# Substitutions in an antibody Fv against a thiol-specific antioxidant domain

A phenylalanine on a loop near the N terminus offers an aromatic ring to any binder approaching this site. The target is an alkyl hydroperoxide reductase subunit C/thiol-specific antioxidant domain-containing protein from Thermaceae, and the binder is an antibody Fv. All structures and binding outcomes here are computed, not measured.

Target: MDLWEHLGFKRMLIVFEPDLNYLKRFQAHLLSLAERDWLVIVVLSPGSPLRLEGALRERVCVLVDHDGTLRLRYQAAPGTSYAVEKNGRVKQIWSSPPTPADILECSA

Starting Fv: VH: QVQLVESGAEVKKPGSSVKVSCKASGGTFSKLRISWVRQAPGQGPEWMGGIIVSSGTAKYAPKFQGRVTITADDFAGTVYMELSSLRSEDTAMYYCAKDYYEEGRIYLDVWGKGTTVTVSS VL: QSVLTQPPSVSAAPGQKVTISCSGSSSNIGDNPVSWYQQLPGTAPKLLIYDNSKRASGIPDRFSGSKSGTSATLGITGLQTGDEADYYCGTLDESSGFPLVFGGGTKLTVL

Numbering runs sequentially along each chain. Binder residues are marked HC (heavy chain) or LC (light chain); unmarked residues belong to the target.

In the starting model, HC Arg33, HC Ile52, HC Lys59 and LC Pro99 surround Phe9, while HC Tyr101 lies against Trp4 and Glu5. The light chain also meets a second loop at Asn87 and Arg89. Each candidate is built on the current lead, the best design so far, and compared with it.

## HC S54R + LC G97D

HC S54R + LC G97D may render the binder far more potent than the starting design, by prediction. In CDR-H2, the hydrogen bond from HC Ser54 to Glu5 gives way to arginine packing and a salt bridge. In CDR-L3, LC Gly97 only grazes Gly8 and Lys86, whereas aspartate forms a salt bridge with Lys86.

The new charge pairs plausibly outweigh the aspartate's proximity to Asp37 and a lost hydrogen bond from LC Glu94 to Asn87. Both substitutions are carried forward.

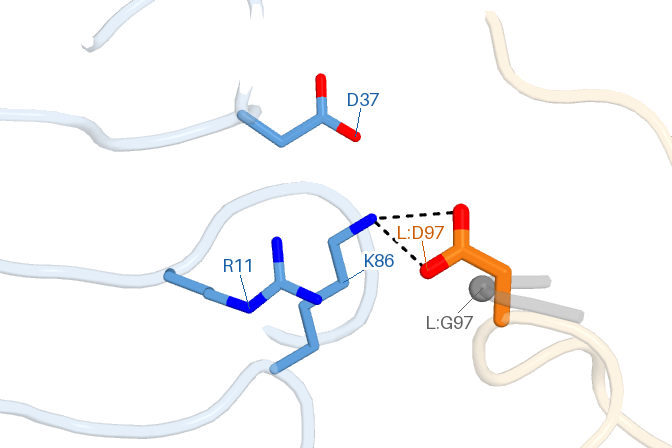
LC G97D is shown with Arg11, Asp37 and Lys86, with the old side chain gray, the new one orange and target residues blue. Only one of the repeated predictions is pictured each time, with dashes for its possible hydrogen bonds; the text counts only contacts that most of the models share.

## HC G50W + HC Y101Q

In the HC G50W + HC Y101Q variant, predicted recognition is poorer than in the current lead. Tryptophan in CDR-H2 reaches Gly8 and Phe9, where glycine made little contact. In CDR-H3, however, glutamine touches Leu7 in place of the tyrosine's packing across Asp2, Trp4 and Glu5, and HC Arg54 stops packing against Glu5. Losing the broad ring may cost more than the tryptophan adds.

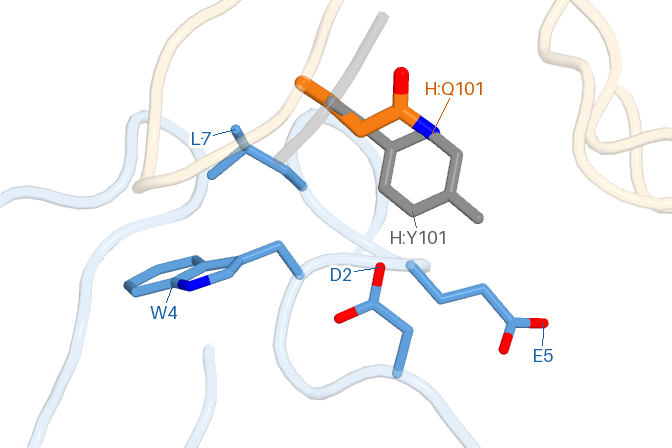
HC Y101Q is shown with Asp2, Trp4, Glu5 and Leu7.

## HC I52V + LC F98T

The HC I52V + LC F98T variant, modelled with the target, is seemingly a stronger binder. Valine keeps the isoleucine's contacts with Glu5, His6 and Phe9, while threonine in CDR-L3 gives up the phenylalanine's packing along Glu85, Lys86 and Asn87.

The gains appear nearby: HC Ser55 and HC Thr57 hydrogen-bond to His6, and HC Arg54 reaches Met1, although HC Lys59 loses a hydrogen bond to the Gly8 backbone. Smaller side chains may let CDR-H2 settle closer. This pair joins the lead.

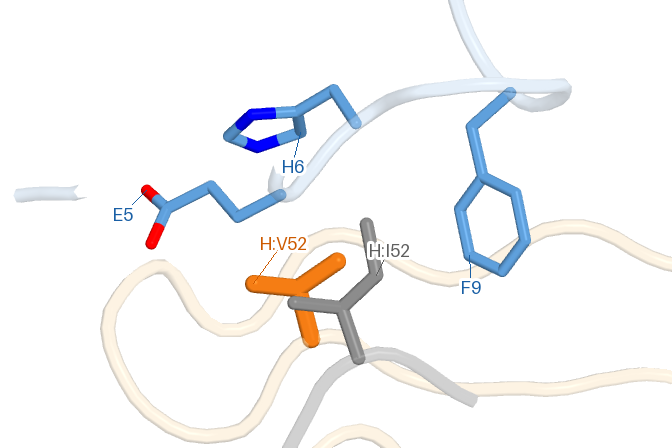
HC I52V is shown with Glu5, His6 and Phe9.

## HC E103L + HC I106T

According to the structural model, HC E103L + HC I106T decreases binding. HC Glu103 rests against Trp4, which leucine scarcely reaches, and threonine loses the contact of HC Ile106 with Leu7. CDR-H3 thus draws back from hydrophobic side chains, a likely reason for the decline.

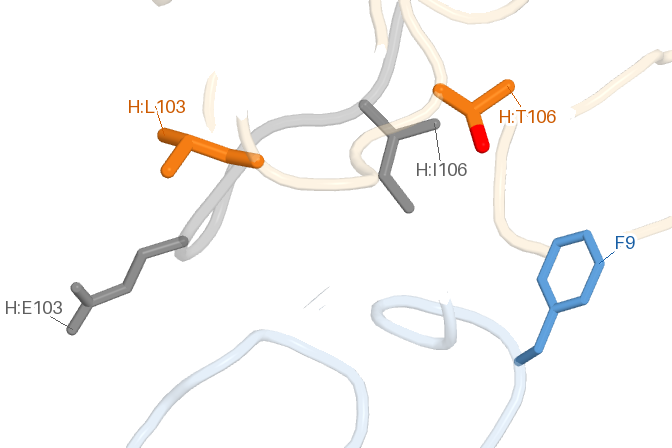
HC E103L + HC I106T is shown with Phe9, with the old binder laid onto the new pose.

## HC R33T + LC D31S

There is reason to expect that HC R33T + LC D31S makes binding much weaker. No reliable complex emerges, so only the old contacts offer a guide. HC Arg33, in CDR-H1, hydrogen-bonds to the Glu5 and Leu7 backbone and lies against Phe9. LC Asp31, in CDR-L1, forms a salt bridge with Arg89. Short, neutral replacements are unlikely to reproduce either role.

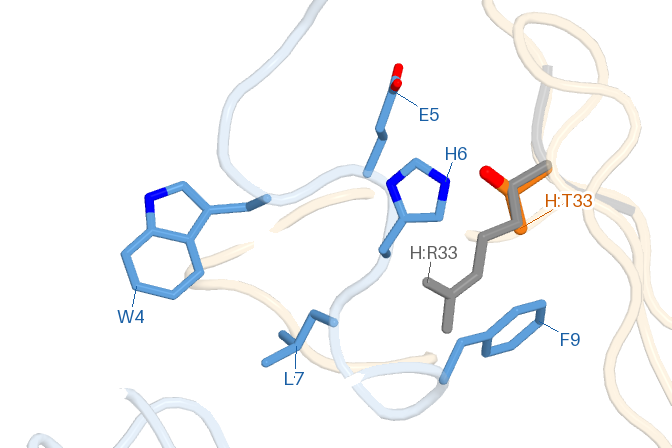
HC R33T is shown with Trp4, Glu5, His6, Leu7 and Phe9, with the variant laid onto the earlier design's pose.

## HC V52H + LC P99Y

HC V52H + LC P99Y is predicted to render the binder far less potent. Tyrosine in CDR-L3 preserves the proline's contacts with Gly8 and Phe9, but histidine keeps only Glu5, losing the valine's hold on His6 and Phe9. The links from HC Arg54 to Met1 and HC Ser55 to His6 also disappear. The larger rings may crowd this part of the interface.

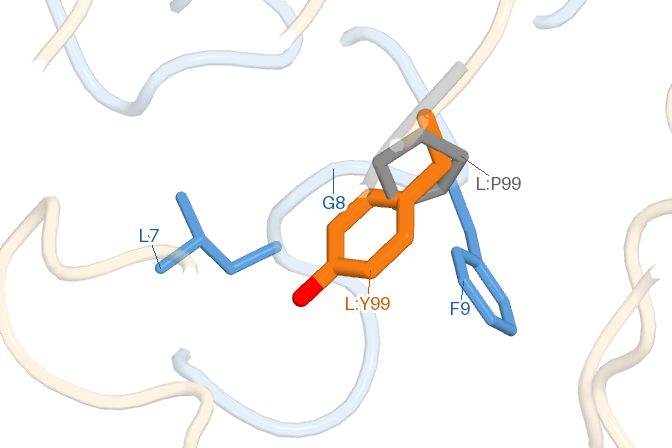
LC P99Y is shown with Leu7, Gly8 and Phe9.

## HC A58T + LC E94D

In the HC A58T + LC E94D variant, computed recognition is about equal to that of the current lead. HC position 58 only brushes Phe9 with either side chain. LC Glu94 hydrogen-bonds to Asn87 in this lead, and aspartate keeps that bond and adds packing, while LC Asp31 loses packing against Arg89. These small changes may cancel, and neither substitution is kept.

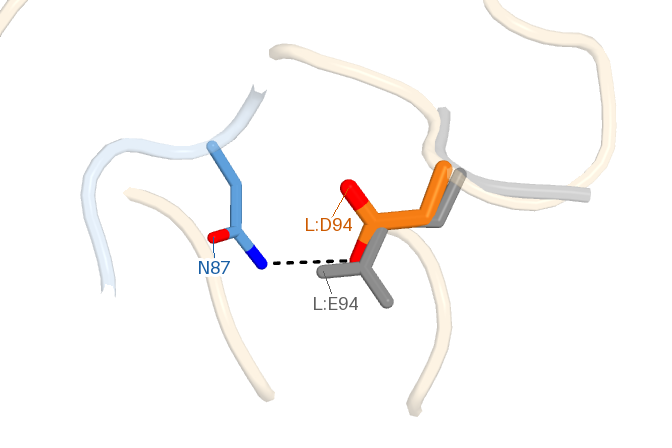
LC E94D is shown with Asn87.

## HC I106L + LC L92I

The HC I106L + LC L92I variant, as modelled, appears to be a much weaker binder. It cannot be placed on the target with confidence. In the lead, HC Ile106 contacts Leu7 and LC Leu92, in CDR-L3, contacts Asn87. Each exchange only moves a branch point, so shape may matter at one or both positions, but the contacts do not explain so large a drop.

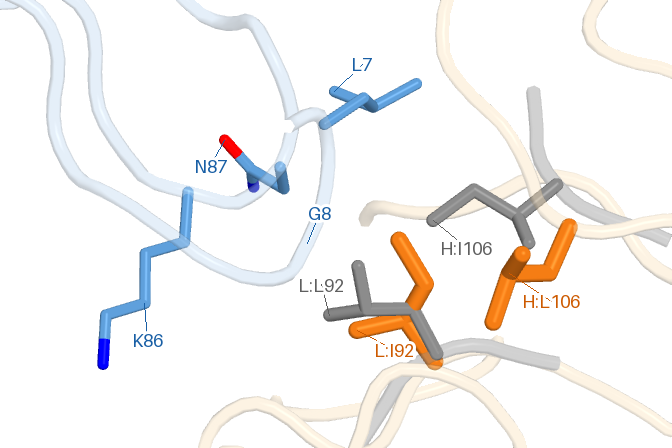
LC L92I + HC I106L is shown with Leu7, Gly8, Lys86 and Asn87, with the variant laid onto the earlier design's pose.

## HC V52L + LC P99S

According to the structural model, HC V52L + LC P99S decreases binding. Leucine retains His6 and Phe9 but loses Glu5, and serine gives up the proline's contacts with Gly8 and Phe9. CDR-H2 also loses Met1 and its hydrogen bonds to His6. Gains elsewhere, including a salt bridge from HC Glu103 to Arg73, apparently cannot offset the looser fit around the N-terminal loop.

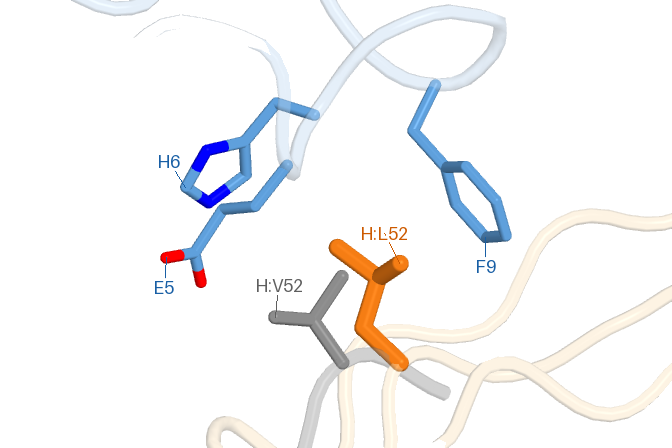
HC V52L is shown with Glu5, His6 and Phe9.

## HC R33I + LC N32Q

There is reason to expect that HC R33I + LC N32Q makes binding far weaker. The model finds no dependable arrangement. Isoleucine cannot supply the arginine's side-chain hydrogen bonds to the Glu5 and Leu7 backbone. LC Asn32, in CDR-L1, only skims Asn87 in this lead, so the arginine is the likelier loss, though it is not tested alone.

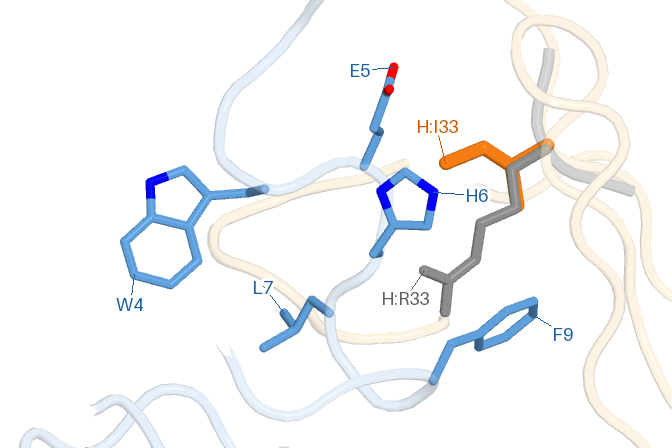
HC R33I is shown with Trp4, Glu5, His6, Leu7 and Phe9, with the variant laid onto the earlier design's pose.

## HC G104Q + HC I106L

HC G104Q + HC I106L may, on the model's evidence, render the binder more potent. HC Gly104 hardly meets Leu7 and Asn87, whereas glutamine extends from CDR-H3 to lie against Gly88 and Arg89. Leucine makes less contact with Leu7 than isoleucine did, so the glutamine's reach is the more plausible benefit. Both are carried forward.

Because HC I106L is tolerated here, suspicion for the earlier drop shifts toward LC L92I.

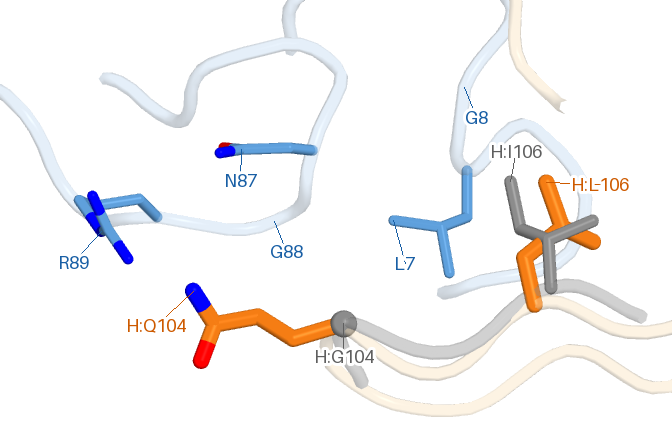
HC G104Q + HC I106L is shown with Leu7, Gly8, Asn87, Gly88 and Arg89.

## LC D31W + LC N32H

In the LC D31W + LC N32H variant, predicted recognition is far poorer than in the current lead. No trustworthy complex is obtained. In this lead, LC Asp31 holds Arg89 through a salt bridge and a backbone hydrogen bond, and LC Asn32 hydrogen-bonds to Asn87. The bulky rings remove the negative charge and probably fit this polar loop poorly.

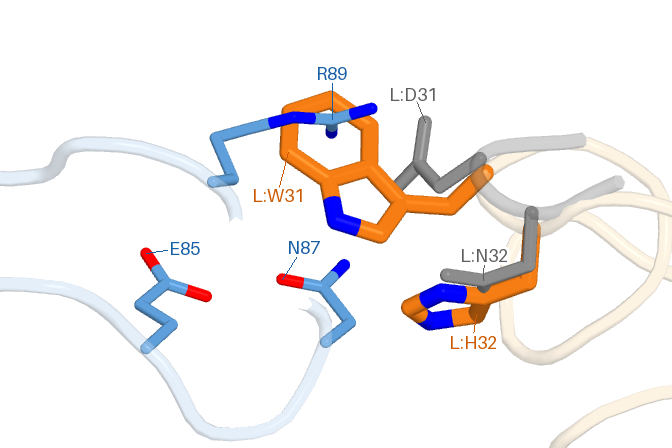
LC D31W + LC N32H is shown with Glu85, Asn87 and Arg89, with the variant laid onto the earlier design's pose.

## HC Y101N + HC E103L

The HC Y101N + HC E103L variant, modelled with the target, is seemingly a much weaker binder. HC Tyr101 spans Asp2, Trp4, Glu5 and Leu7, but asparagine only grazes Trp4 and Glu5. Leucine loses the glutamate's contact with Trp4, and HC Gln104 slips off Gly88. CDR-H3 appears to lose much of its grip around Trp4.

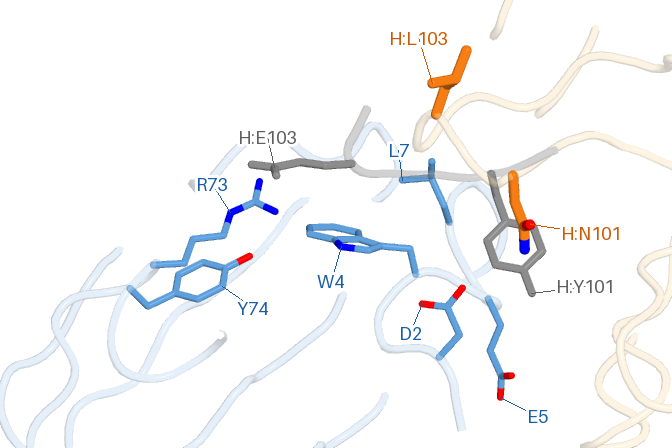
HC Y101N + HC E103L is shown with Asp2, Trp4, Glu5, Leu7, Arg73 and Tyr74.

## HC R33F + LC P99I

According to the structural model, HC R33F + LC P99I greatly decreases binding. The binder's position becomes uncertain. Both original residues touch Phe9, and hydrophobic replacements might seem suitable neighbours for it. However, phenylalanine lacks the arginine's hydrogen-bond donors, and isoleucine lacks the rigid ring that proline sets against Gly8 and Phe9.

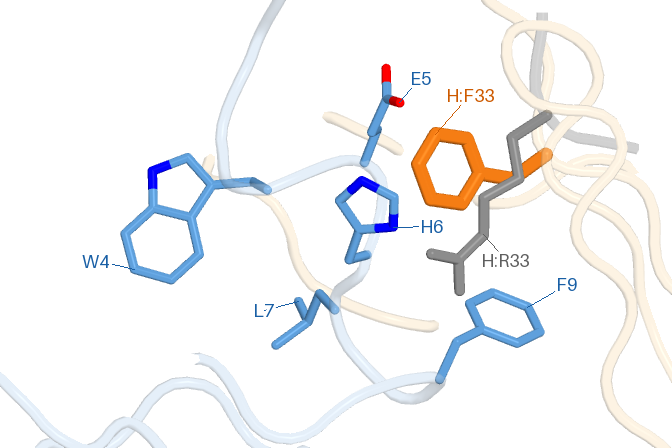
HC R33F is shown with Trp4, Glu5, His6, Leu7 and Phe9.

## HC R54H + HC E103R

There is reason to expect that HC R54H + HC E103R makes binding weaker. Histidine keeps the contact with Met1, but offers Glu5 a hydrogen bond in place of packing and a salt bridge. Arginine at HC position 103 still rests against Trp4. The lost salt bridge is a plausible cause, and a positive charge near Arg73 may contribute.

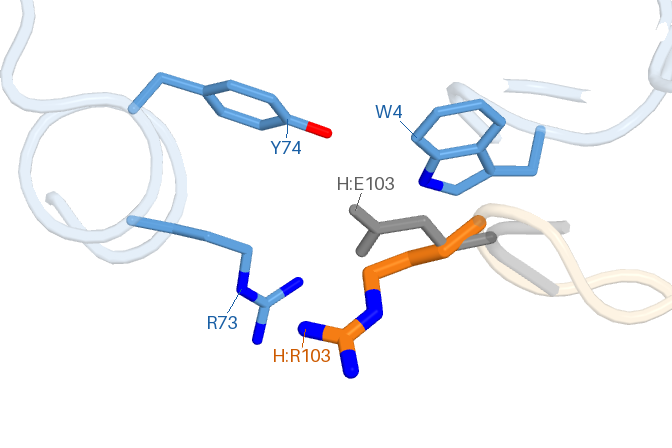
HC E103R is shown with Trp4, Arg73 and Tyr74.

## HC V52T + LC D97H

HC V52T + LC D97H is predicted to render the binder much less potent. No convincing binding mode is found. Threonine matches valine in shape but would bring a hydroxyl into the contact with Glu5, His6 and Phe9. Histidine removes the charge that pairs with Lys86. Either change could be responsible.

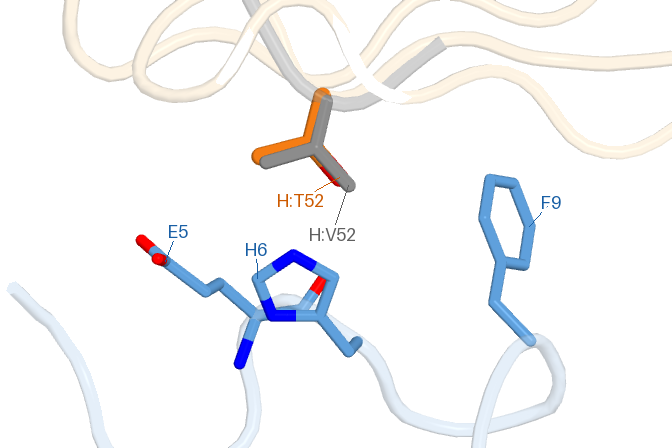
HC V52T is shown with Glu5, His6 and Phe9, with the variant laid onto the earlier design's pose.

## HC K59V + HC Q104V

In the HC K59V + HC Q104V variant, computed recognition is much poorer than in the current lead. The Fv adopts a different pose. HC Lys59 lay against Phe9, despite the like charge of nearby Lys86, and HC Gln104 met Gly88 and Arg89. Now HC Val59 contacts Leu30 and Leu31, while HC Val104 contacts Leu104 and makes a backbone hydrogen bond with Ser32. The valines may be too short to sustain the original contacts.

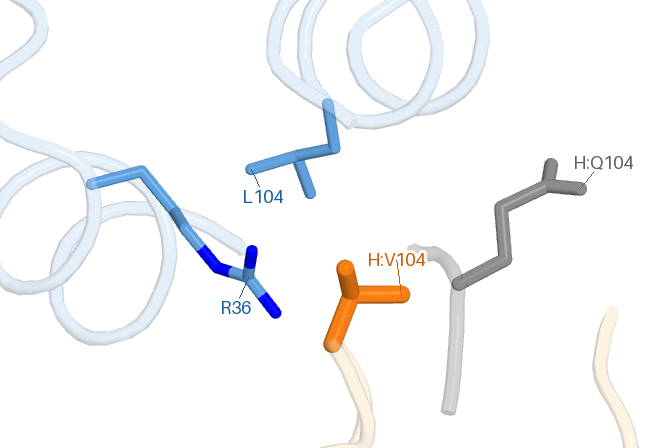
HC Q104V is shown with Arg36 and Leu104, with the old binder laid onto the new pose.

## HC Y101G + HC R105P

The HC Y101G + HC R105P variant, as modelled, appears to be a far weaker binder. Glycine reduces the tyrosine's broad contact to a slight touch on Asp2. Proline meets Asn87, where arginine only brushed Leu7, but HC Gln104 loses Gly88. The missing ring probably matters, and both substitutions may also reshape CDR-H3.

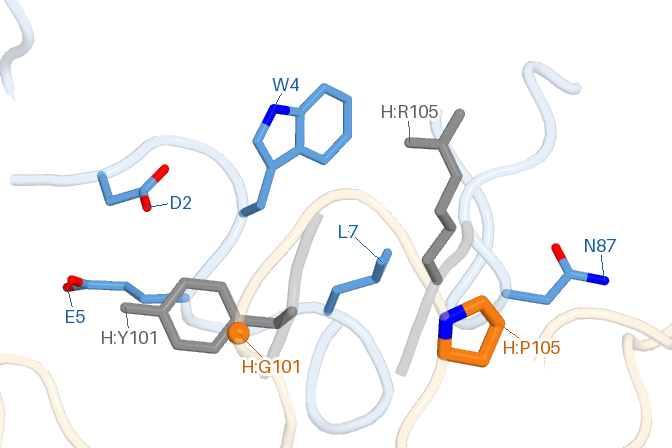
HC Y101G + HC R105P is shown with Asp2, Trp4, Glu5, Leu7 and Asn87.

## The resulting design

The best design overall combines HC I52V + HC S54R + HC G104Q + HC I106L + LC G97D + LC F98T. It is predicted to bind far better than the starting Fv, with a confidently modelled interface.

Final Fv: VH: QVQLVESGAEVKKPGSSVKVSCKASGGTFSKLRISWVRQAPGQGPEWMGGIVVRSGTAKYAPKFQGRVTITADDFAGTVYMELSSLRSEDTAMYYCAKDYYEEQRLYLDVWGKGTTVTVSS VL: QSVLTQPPSVSAAPGQKVTISCSGSSSNIGDNPVSWYQQLPGTAPKLLIYDNSKRASGIPDRFSGSKSGTSATLGITGLQTGDEADYYCGTLDESSDTPLVFGGGTKLTVL

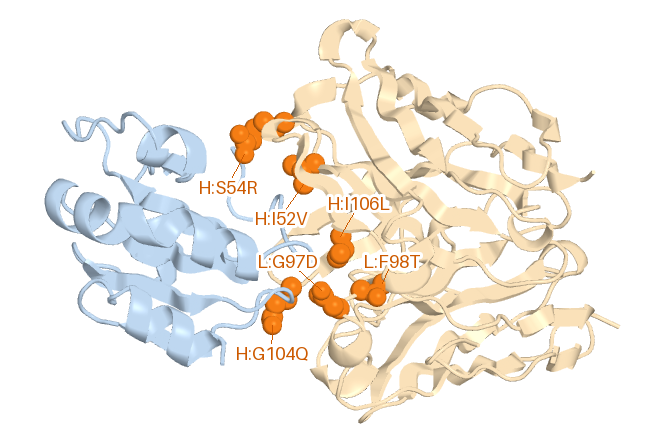
The whole final complex is shown with the target pale blue, the binder pale orange and side chains that differ from the start as orange spheres.

## What this target asks of a binder

Since every candidate changes a pair of residues, preferences at single positions remain inferences.

At the N-terminal loop, the predictions favor HC Arg33 for backbone hydrogen bonds and the broad ring of HC Tyr101 across Trp4 and its neighbours, supported by HC Glu103. Around Phe9, they favor a compact hydrophobe at HC position 52, the rigid LC Pro99 and the long HC Lys59. HC Ser55 and HC Thr57 supply hydroxyls for His6.

At the edges, they favor complementary charges: HC Arg54 for Glu5, LC Asp97 for Lys86 and LC Asp31 for Arg89. Along the second loop, they favor the long, polar HC Gln104, with LC Asn32, LC Leu92 and either acidic residue at LC position 94 meeting Asn87.

The predictions argue against replacing HC Arg33, shrinking HC Tyr101, removing the salt bridges, or making HC Val52 larger or more polar. Extra hydrophobic bulk is no dependable substitute for these close-fitting contacts.